# Fitting an antibody to a bacterial acyl carrier protein

The target is an acyl carrier protein from Burkholderia ubonensis, or possibly one domain of it. The site is a largely helical surface that mixes hydrophobic and acidic side chains, and the binder is an antibody Fv.

Target sequence: MVATLVRDLLVRFLKIDAGAVSDERPFFDLGMDSVSAVEFSDQLDACFALDLHVDTIFDYPSVASLTGYLLERLAAARAPHEPAGAAGQADAALPIDELSALLRQEMGDD

Starting antibody: VH: EVQLVESGGGLVQPGGSLRLSCAASGFSIRIGQIHWVRQAPGKGLEWVGWIYVPDGITDYADSVKGRFTISADTSKNTAYLQMNSLRAEDTAVYYCARGALSLSYWGQGTLVTVSS VL: DIQMTQSPSSLSASVGDRVTITCRASQDIHKLLAWYQQKPGKAPKLLIYSASKLESGVPSRFSGSGSGTDFTLTISSLQPEDFATYYCQQGLDSKLTFGQGTKVEIK

This is the structural model for those sequences.
């Protein structure tokens, strides 16, 4: 499900045909550059609320690699016993199913 | 935790060669980029070059192009800076760093002195 | 190559002062600018990336602004540990280039 979100966001962001994207194809082969990488990173962080560094796009430059990283980060965000003091905060990120629904609704109504 | 440790610095004569190592821990250099940045005594920072390890793509500052070569050995999780035809103006502390558009992690640096 | 020009070259300030350092790029670099702090005998430390985003663990008294060619690093209330040299760096192309540095000295 995370891979589908990443793919859908990528297609919308770069304004490319979905058939041009394979999970292993580097984003920079699809036309991403340094400027668009910063913008894409910001949109990913808005979706996942993981405080993603812009370097993430350069470290994990494909749908497959980025999805693997996001799954690790989402799993870590649910790890037991963060430092006390955020008792009113349940989670920093939306559930994956909710993110999928939001992304599909936005793409479908354009 | 991410750590970078440079080694291999020392005194070398003009025209000589030296190879610096950048040993990484806490991450795999198979992911992302390694940069080399140098600083002459009392001077500012000068970017030397980088390698994108997955593809082996490199680039260099004009001041060192043709004389310096960056490489990586993923089995040792180590990047290298091979310096040939050294000149007095190459005297500097050499840092390796990890990042892309900005450099989040730096080693402690290793001193290279080029002098007779 | 993209040239980065910092000003001033040095400044003297007291603890508690508001400090402003500027950086100008020779061409439009959008928001692809980083700021570093370096203390004597130490490696540089990233403070700000993407012109205005604070690196993890960096105190909120540091802030960055600007886009295009003109950028500013601000320290809202200078602390004793902030006396250091500061560098800007462009990240638009693969050849990262740094400004010449700004030394912030105690009074």
């Amino acid at each position: 499900m995370v891979a589908t979100l990443v793919r859908d966001l990528l297609v919308r962001f770069l304004k490319i045909d979905a058939g041009a994207v394979s999970d292993e194809r580097p984003f920079f082969d699809l036309g991403m550059d340094s400027v668009s990488a910063v913008e894409f990173s910001d949109q990913l962080d808005a979706c996942f609320a993981l405080d993603l560094h812009v370097d993430t796009i350069f470290d994990y430059p494909s749908v497959a690699s980025l999805t693997g990283y996001l799954l690790e980060r989402l799993a870590a965000a649910r790890a037991p016993h963060e430092p006390a003091g955020a008792a009113g905060q349940a989670d920093a990120a939306l559930p994956i199913d909710e993110l999928s629904a939001l992304l599909r609704q936005e793409m479908g109504d354009d | 935790e991410v750590q970078l440790v440079e080694s291999g610095g020392g005194l070398v004569q003009p025209g000589g060669s030296l190879r610096l190592s950048c040993a990484a821990s806490g991450f795999s250099i198979r992911i992302g980029q390694i940069h080399w940045v140098r600083q002459a005594p009392g001077k500012g920072l000068e970017w030397v070059g980088w390698i994108y390890v997955p593809d082996g793509i490199t680039d260099y500052a004009d001041s060192v192009k043709g004389r310096f070569t960056i490489s990586a050995d993923t089995s040792k999780n180590t990047a290298y800076l091979q310096m040939n035809s050294l000149r007095a103006e190459d005297t500097a502390v050499y840092y390796c760093a990890r990042g892309a558009l900005s450099l989040s992690y730096w080693g402690q640096g290793t001193l290279v002195t080029v002098s007779s | 190559d993209i040239q980065m020009t910092q000003s001033p070259s040095s400044l003297s300030a007291s603890v508690g002062d508001r400090v402003t350092i500027t950086c100008r790029a020779s061409q439009d670099i959008h928001k692809l600018l980083a700021w570093y702090q370096q203390k004597p005998g130490k490696a540089p430390k990233l403070l700000i990336y993407s012109a205005s985003k604070l690196e993890s663990g960096v105190p909120s008294r540091f802030s960055g602004s600007g886009s295009g060619t003109d950028f500013t690093l601000t320290i809202s209330s200078l602390q004793p540990e902030d006396f250091a040299t500061y560098y800007c760096q462009q990240g638009l192309d693969s050849k990262l280039t740094f400004g010449q540095g700004t030394k912030v000295e105690i009074k």

The site's helices contribute Phe28, Ser34, Val35, Val38, Asp42, Val54, Asp55, Phe58 and Asp59, while loops supply Leu52, His53 and Tyr60. Antibody residues are labelled heavy-chain or light-chain, and are numbered sequentially along each chain rather than by an antibody numbering scheme.

All structures and binding effects here come from computation, not experiment. Each design adds substitutions to the current lead, the best antibody so far, and is compared with it.

## Heavy-chain G32R and light-chain L32W

What happens with larger side chains in both CDR-H1 and CDR-L1?

Result: The design ranks far worse and is dropped. In the lead, light-chain Leu32 rests against the target's Ser34 and Val38, while heavy-chain Gly32 only grazes Phe58 and Asp59. The variant cannot be placed on the target with confidence. Tryptophan may crowd the helix, or arginine may not fit where glycine has no side chain, but the two effects cannot be separated.

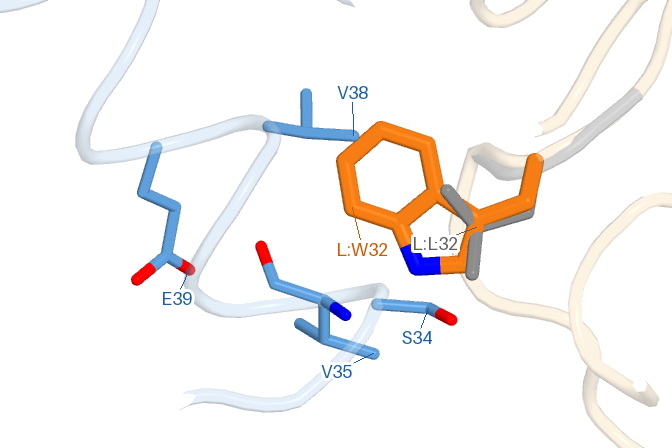
Light-chain L32W overlaid on the earlier pose near target Ser34, Val35, Val38 and Glu39, with the old side chain gray, the new one orange and the target blue. In every panel, a dashed line is a polar contact in that particular model; a bond that most other predictions lack is treated as absent in the text.

## Heavy-chain S102R and S104Q

How does CDR-H3 respond to longer polar side chains in place of two serines?

Result: Predicted binding is about the same, so the lead stays. Both serines only brush the target's His53 and Asp55. Heavy-chain Arg102 lies against Val54 and forms a salt bridge with Asp55, while heavy-chain Gln104 finds no lasting partner. The cost of ordering and desolvating arginine may offset its new contacts, or the glutamine may cancel a gain.

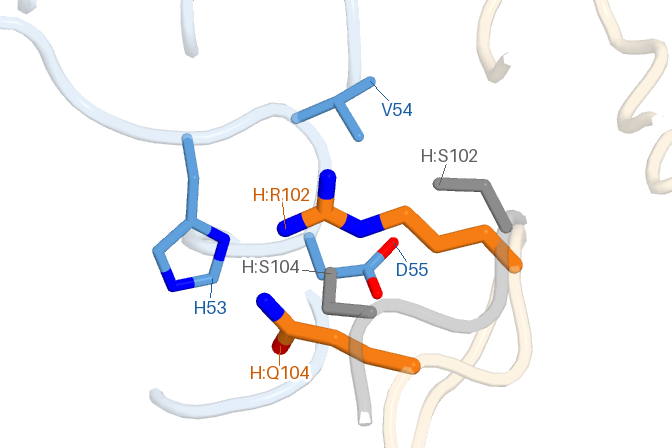
Heavy-chain S102R and S104Q with target His53, Val54 and Asp55.

## Heavy-chain S102G and light-chain G91D

What if CDR-H3 gains a glycine while CDR-L3 trades one for aspartate?

Result: This pair underperforms badly in silico and is set aside. Heavy-chain Ser102 makes only glancing contact with the target's His53 and Asp55, as does light-chain Gly91 with Ser34, yet the variant has no reliable pose. The old contacts do not explain so large a loss. A looser CDR-H3 or a poorly accommodated charge are both possibilities.

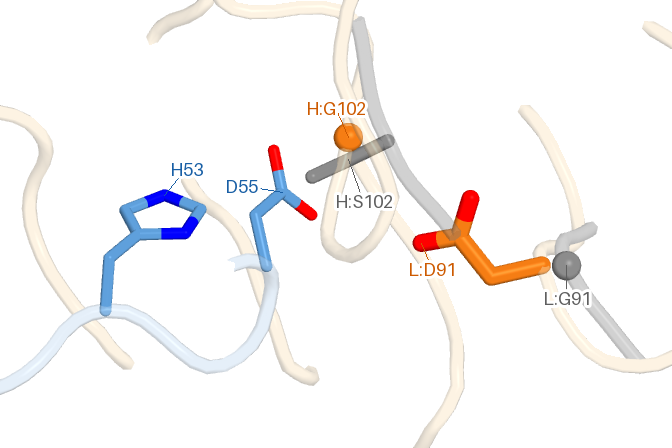
Heavy-chain S102G and light-chain G91D overlaid on the earlier pose, with target His53 and Asp55.

## Light-chain L32I

Does it matter where this CDR-L1 side chain branches?

Result: The design is predicted to bind more tightly and becomes the current lead. Light-chain Ile32 keeps leucine's contacts with the target's Ser34 and Val38 and also reaches Val35. The two side chains are equally large and similarly hydrophobic, so the gain probably comes from shape: branching nearer the backbone seems to suit this valine-rich helix.

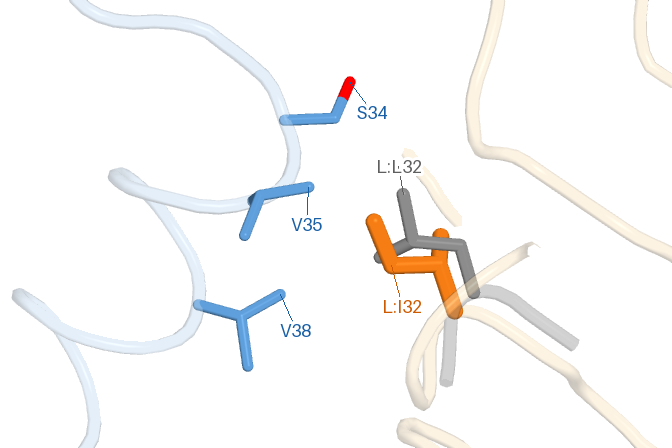
Light-chain L32I with target Ser34, Val35 and Val38.

## Heavy-chain R98N

What does a shorter, neutral residue do at the base of CDR-H3?

Result: Predicted binding is weaker, and the arginine stays. Heavy-chain Arg98 forms a salt bridge with the target's Asp59, whereas asparagine makes no persistent contact with the target. Since this is the only substitution, it suggests that a positive charge with enough reach is useful here.

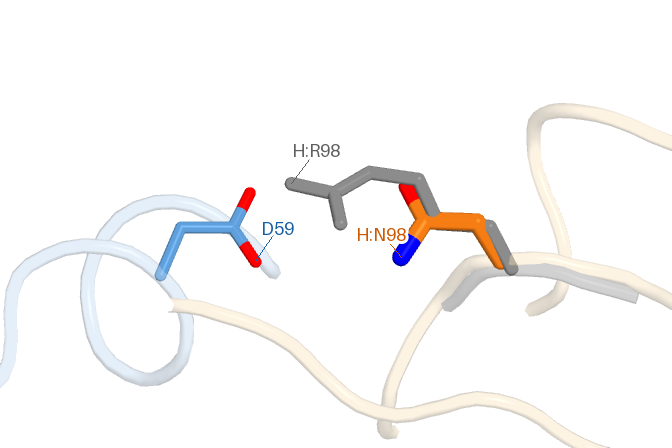
Heavy-chain R98N with target Asp59.

## Heavy-chain L101D and light-chain G91N

How do aspartate in CDR-H3 and asparagine in CDR-L3 fare together?

Result: The pair is predicted to weaken binding sharply and is discarded. In the lead, heavy-chain Leu101 nestles against the target's Val54 and Phe58, and its backbone hydrogen-bonds to Asp55. The variant yields no dependable pose. Aspartate would put a negative charge on a hydrophobic surface beside another aspartate, a likely penalty. However, light-chain Gly91, which skims Ser34, is also replaced and could contribute.

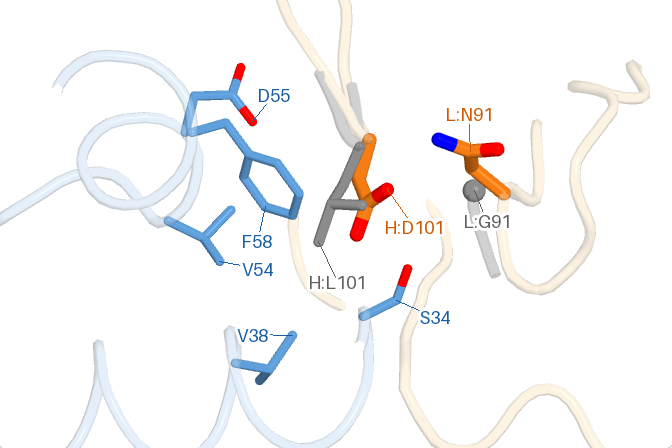
Heavy-chain L101D and light-chain G91N overlaid on the earlier pose, with target Ser34, Val38, Val54, Asp55 and Phe58.

## Heavy-chain Q33L and light-chain Y49R

What follows from leucine in CDR-H1 and arginine in the light-chain framework?

Result: The design ranks worse and is not kept. Heavy-chain Leu33 sits against the target's Phe58, which glutamine hardly reaches, and heavy-chain Tyr52 gains a hydrogen bond to the Phe58 backbone. Light-chain Arg49 contacts and hydrogen-bonds to His53, but loses the tyrosine's packing against Val54. That lost aromatic cover may outweigh the additions, though neither substitution is tested alone.

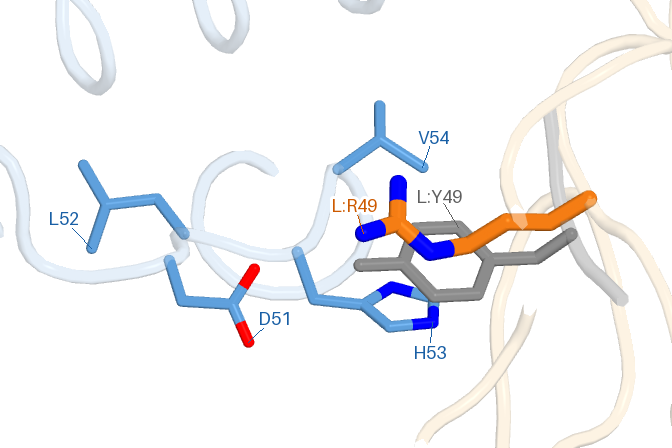
Light-chain Y49R with target Asp51, Leu52, His53 and Val54.

## Heavy-chain G32Q and L101R

What is the effect of glutamine in CDR-H1 alongside arginine in CDR-H3?

Result: Predicted binding is much weaker, leaving the lead unchanged. No trustworthy pose emerges. Arginine could in principle pair with the target's Asp55, but it replaces heavy-chain Leu101, whose hydrophobic side chain covers Val54 and Phe58. Glutamine also adds bulk at heavy-chain Gly32, close to Phe58 and Asp59. Either could be responsible.

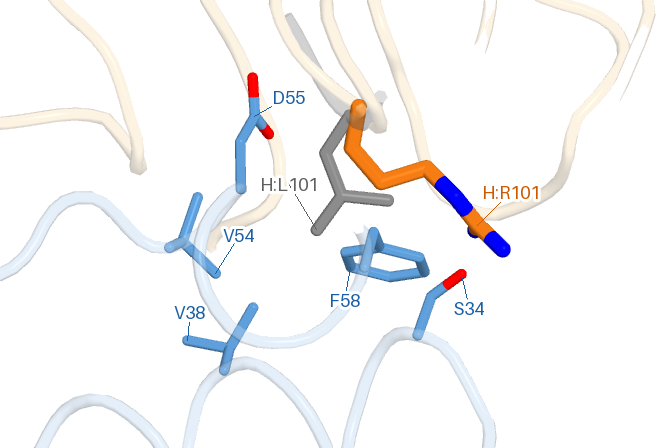
Heavy-chain L101R overlaid on the earlier pose, with target Ser34, Val38, Val54, Asp55 and Phe58.

## Heavy-chain L101N

How does a neutral, polar residue of roughly leucine's size behave here?

Result: It ranks far worse, so leucine remains. The design has no convincing pose, and this time only one substitution is involved. Asparagine could still offer the backbone hydrogen bond to the target's Asp55, so the likely loss is hydrophobic packing against Val54 and Phe58. That reading also fits the aspartate and arginine designs at this position.

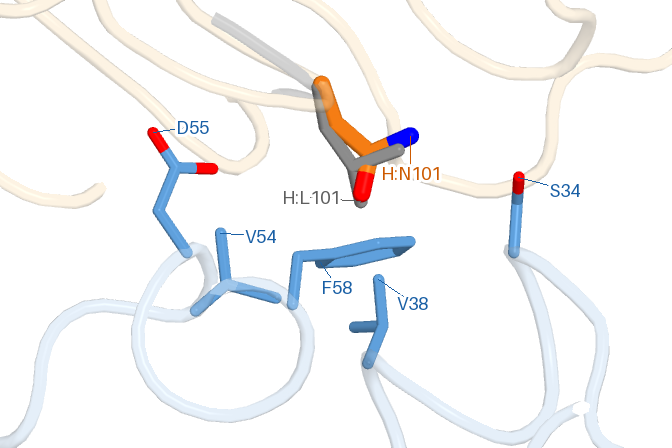
Heavy-chain L101N overlaid on the earlier pose, with target Ser34, Val38, Val54, Asp55 and Phe58.

## Heavy-chain G99E and light-chain I32T

What comes of glutamate in CDR-H3 paired with threonine in CDR-L1?

Result: The design is predicted to bind far more weakly and is dropped. Its position on the target is uncertain, so only the old contacts offer clues. Heavy-chain Gly99 lies just within reach of the target's Asp55, which could repel a glutamate. Threonine keeps the branching of light-chain Ile32 but offers less hydrophobic surface to Val35 and Val38. Both changes plausibly hurt.

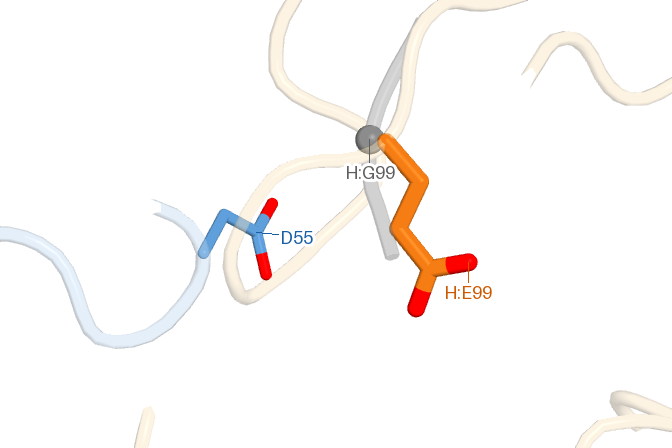
Heavy-chain G99E overlaid on the earlier pose, with target Asp55.

## Light-chain L92F

Does an aromatic ring in CDR-L3 make a difference?

Result: The ranking is essentially unchanged, and the substitution is not carried forward. Light-chain Phe92 preserves leucine's backbone hydrogen bond to the target's Ser34 and adds contact with Val35. Heavy-chain Leu101 also comes to rest against Ser34. The extra packing brings no clear benefit, perhaps because this position contributes mainly through its backbone.

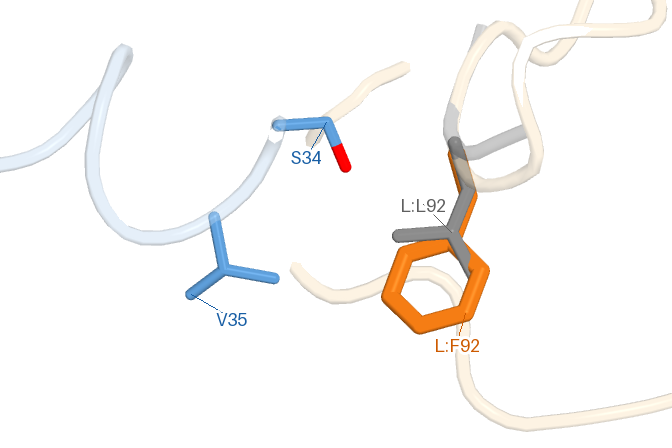
Light-chain L92F with target Ser34 and Val35.

## Heavy-chain I31F and Q33I

How does CDR-H1 fare with phenylalanine and isoleucine on either side of its glycine?

Result: The design falls far behind in silico, and the lead stands. Heavy-chain Ile31 fits against the target's Asp59 and Tyr60, while heavy-chain Gln33 lightly touches Phe58. The variant has no credible pose. The ring may be too bulky, or the new isoleucine may distort the loop, but the contacts cannot say which.

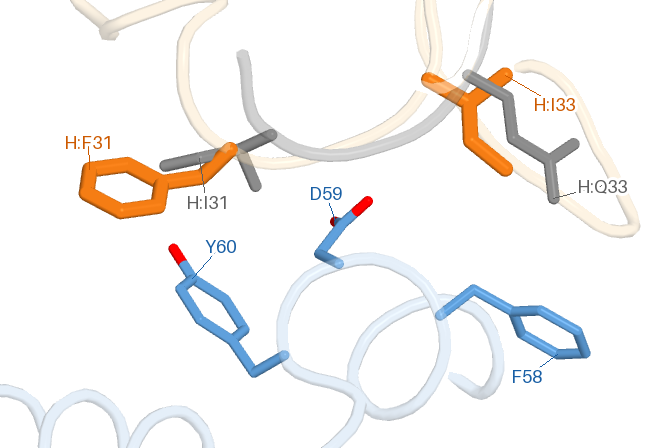
Heavy-chain I31F and Q33I with target Phe58, Asp59 and Tyr60.

## Light-chain K31R and S50T

What do conservative substitutions in CDR-L1 and CDR-L2 do?

Result: Together they are predicted to strengthen binding, and both enter the current lead. Light-chain Lys31 has no stable partner on the target, but arginine forms a salt bridge with Asp42, probably helped by its longer reach and broad charged tip. Light-chain Ser50 only grazes Val54, whereas threonine, with its extra methyl group, packs against Val38. Each could help, but the gain belongs to the pair.

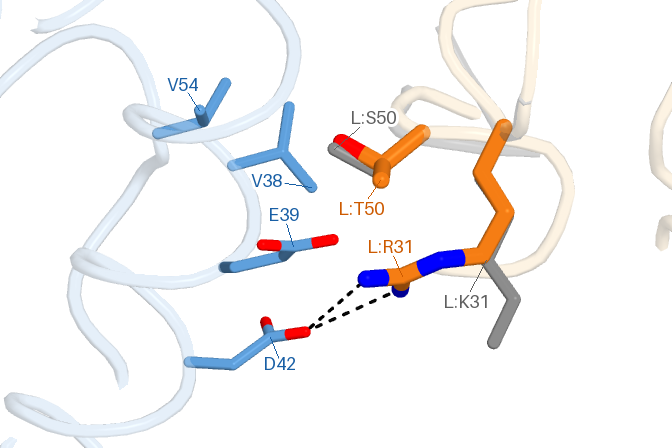
Light-chain K31R and S50T with target Val38, Glu39, Asp42 and Val54.

## Heavy-chain S104D and light-chain R31K

What happens when CDR-H3 takes an aspartate and CDR-L1 returns to lysine?

Result: The design ranks much worse, so neither substitution is kept. In the lead, heavy-chain Ser104 hydrogen-bonds to the target's His53. Aspartate loses that bond and brings a like charge close to Asp55. Light-chain Lys31 gives up the salt bridge with Asp42, and heavy-chain Arg98 loses its own with Asp59.

Heavy-chain Leu101 gains a backbone hydrogen bond to Asp55 and light-chain Thr50 contacts Val54, but these apparently cannot make up for the poorer charge pairing.

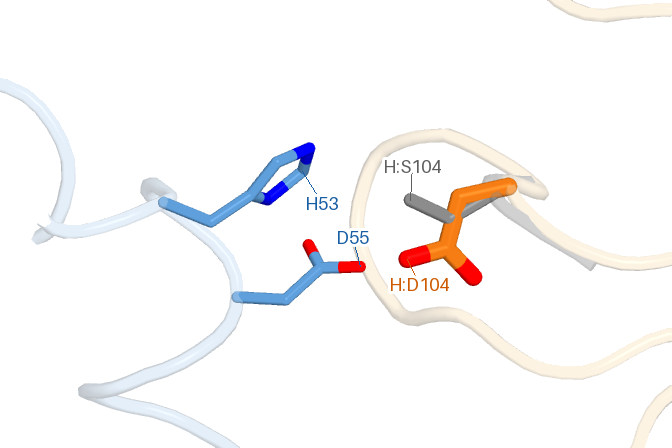
Heavy-chain S104D with target His53 and Asp55.

## Heavy-chain Y52R and R98K

How does arginine in CDR-H2 combine with lysine in CDR-H3?

Result: This design outperforms the current lead in silico and replaces it. Heavy-chain Lys98 keeps the salt bridge with the target's Asp59, which the earlier asparagine lacks. Heavy-chain Tyr52 only skims Phe58 and Pro61, and its arginine replacement only skims Phe28. The contacts do not explain the gain. Added positive charge near an acidic surface may help, but neither substitution is isolated.

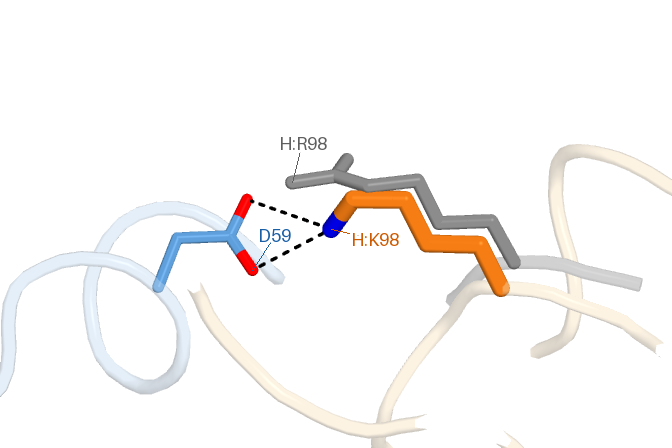
Heavy-chain R98K with target Asp59.

## The final design

The best design overall carries heavy-chain Y52R and R98K with light-chain K31R, L32I and S50T. It ranks far better than the starting antibody, and its interface is modelled with confidence.

Final antibody: VH: EVQLVESGGGLVQPGGSLRLSCAASGFSIRIGQIHWVRQAPGKGLEWVGWIRVPDGITDYADSVKGRFTISADTSKNTAYLQMNSLRAEDTAVYYCAKGALSLSYWGQGTLVTVSS VL: DIQMTQSPSSLSASVGDRVTITCRASQDIHRILAWYQQKPGKAPKLLIYTASKLESGVPSRFSGSGSGTDFTLTISSLQPEDFATYYCQQGLDSKLTFGQGTKVEIK

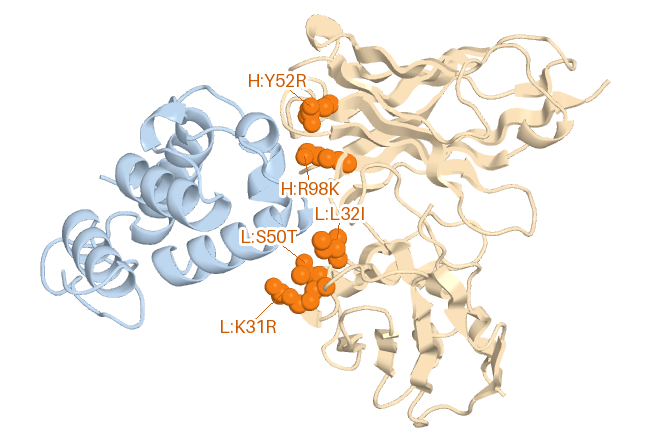
The final complex, with the target pale blue, the antibody pale orange and side chains that differ from the start as orange spheres.

## What this target wants from a binder

The predictions favor well-fitted hydrophobic side chains over the nonpolar patches. The clearest case is heavy-chain Leu101 against the target's Val54 and Phe58. Isoleucine is preferred to leucine at light-chain position 32, where it meets Ser34, Val35 and Val38. Light-chain Thr50 on Val38, light-chain Tyr49 on His53 and Val54, and heavy-chain Ile31 on Asp59 and Tyr60 extend the packing.

They also favor positive charges that reach the target's aspartates: lysine or arginine at heavy-chain position 98 for Asp59, and light-chain Arg31 and Lys53 for Asp42. In the final model, the backbones of heavy-chain Ala100 and Leu101 hydrogen-bond to Asp55, that of light-chain Leu92 to Ser34, and light-chain Glu55 hydrogen-bonds to His53.

The predictions argue against a polar residue at heavy-chain position 101 and against losing the charge at heavy-chain position 98. On weaker evidence, drawn from paired substitutions, they disfavor acidic residues near the target's Asp55, tryptophan or threonine at light-chain position 32, and replacing heavy-chain Gly32 or light-chain Gly91. Extra contacts alone do not guarantee stronger predicted binding.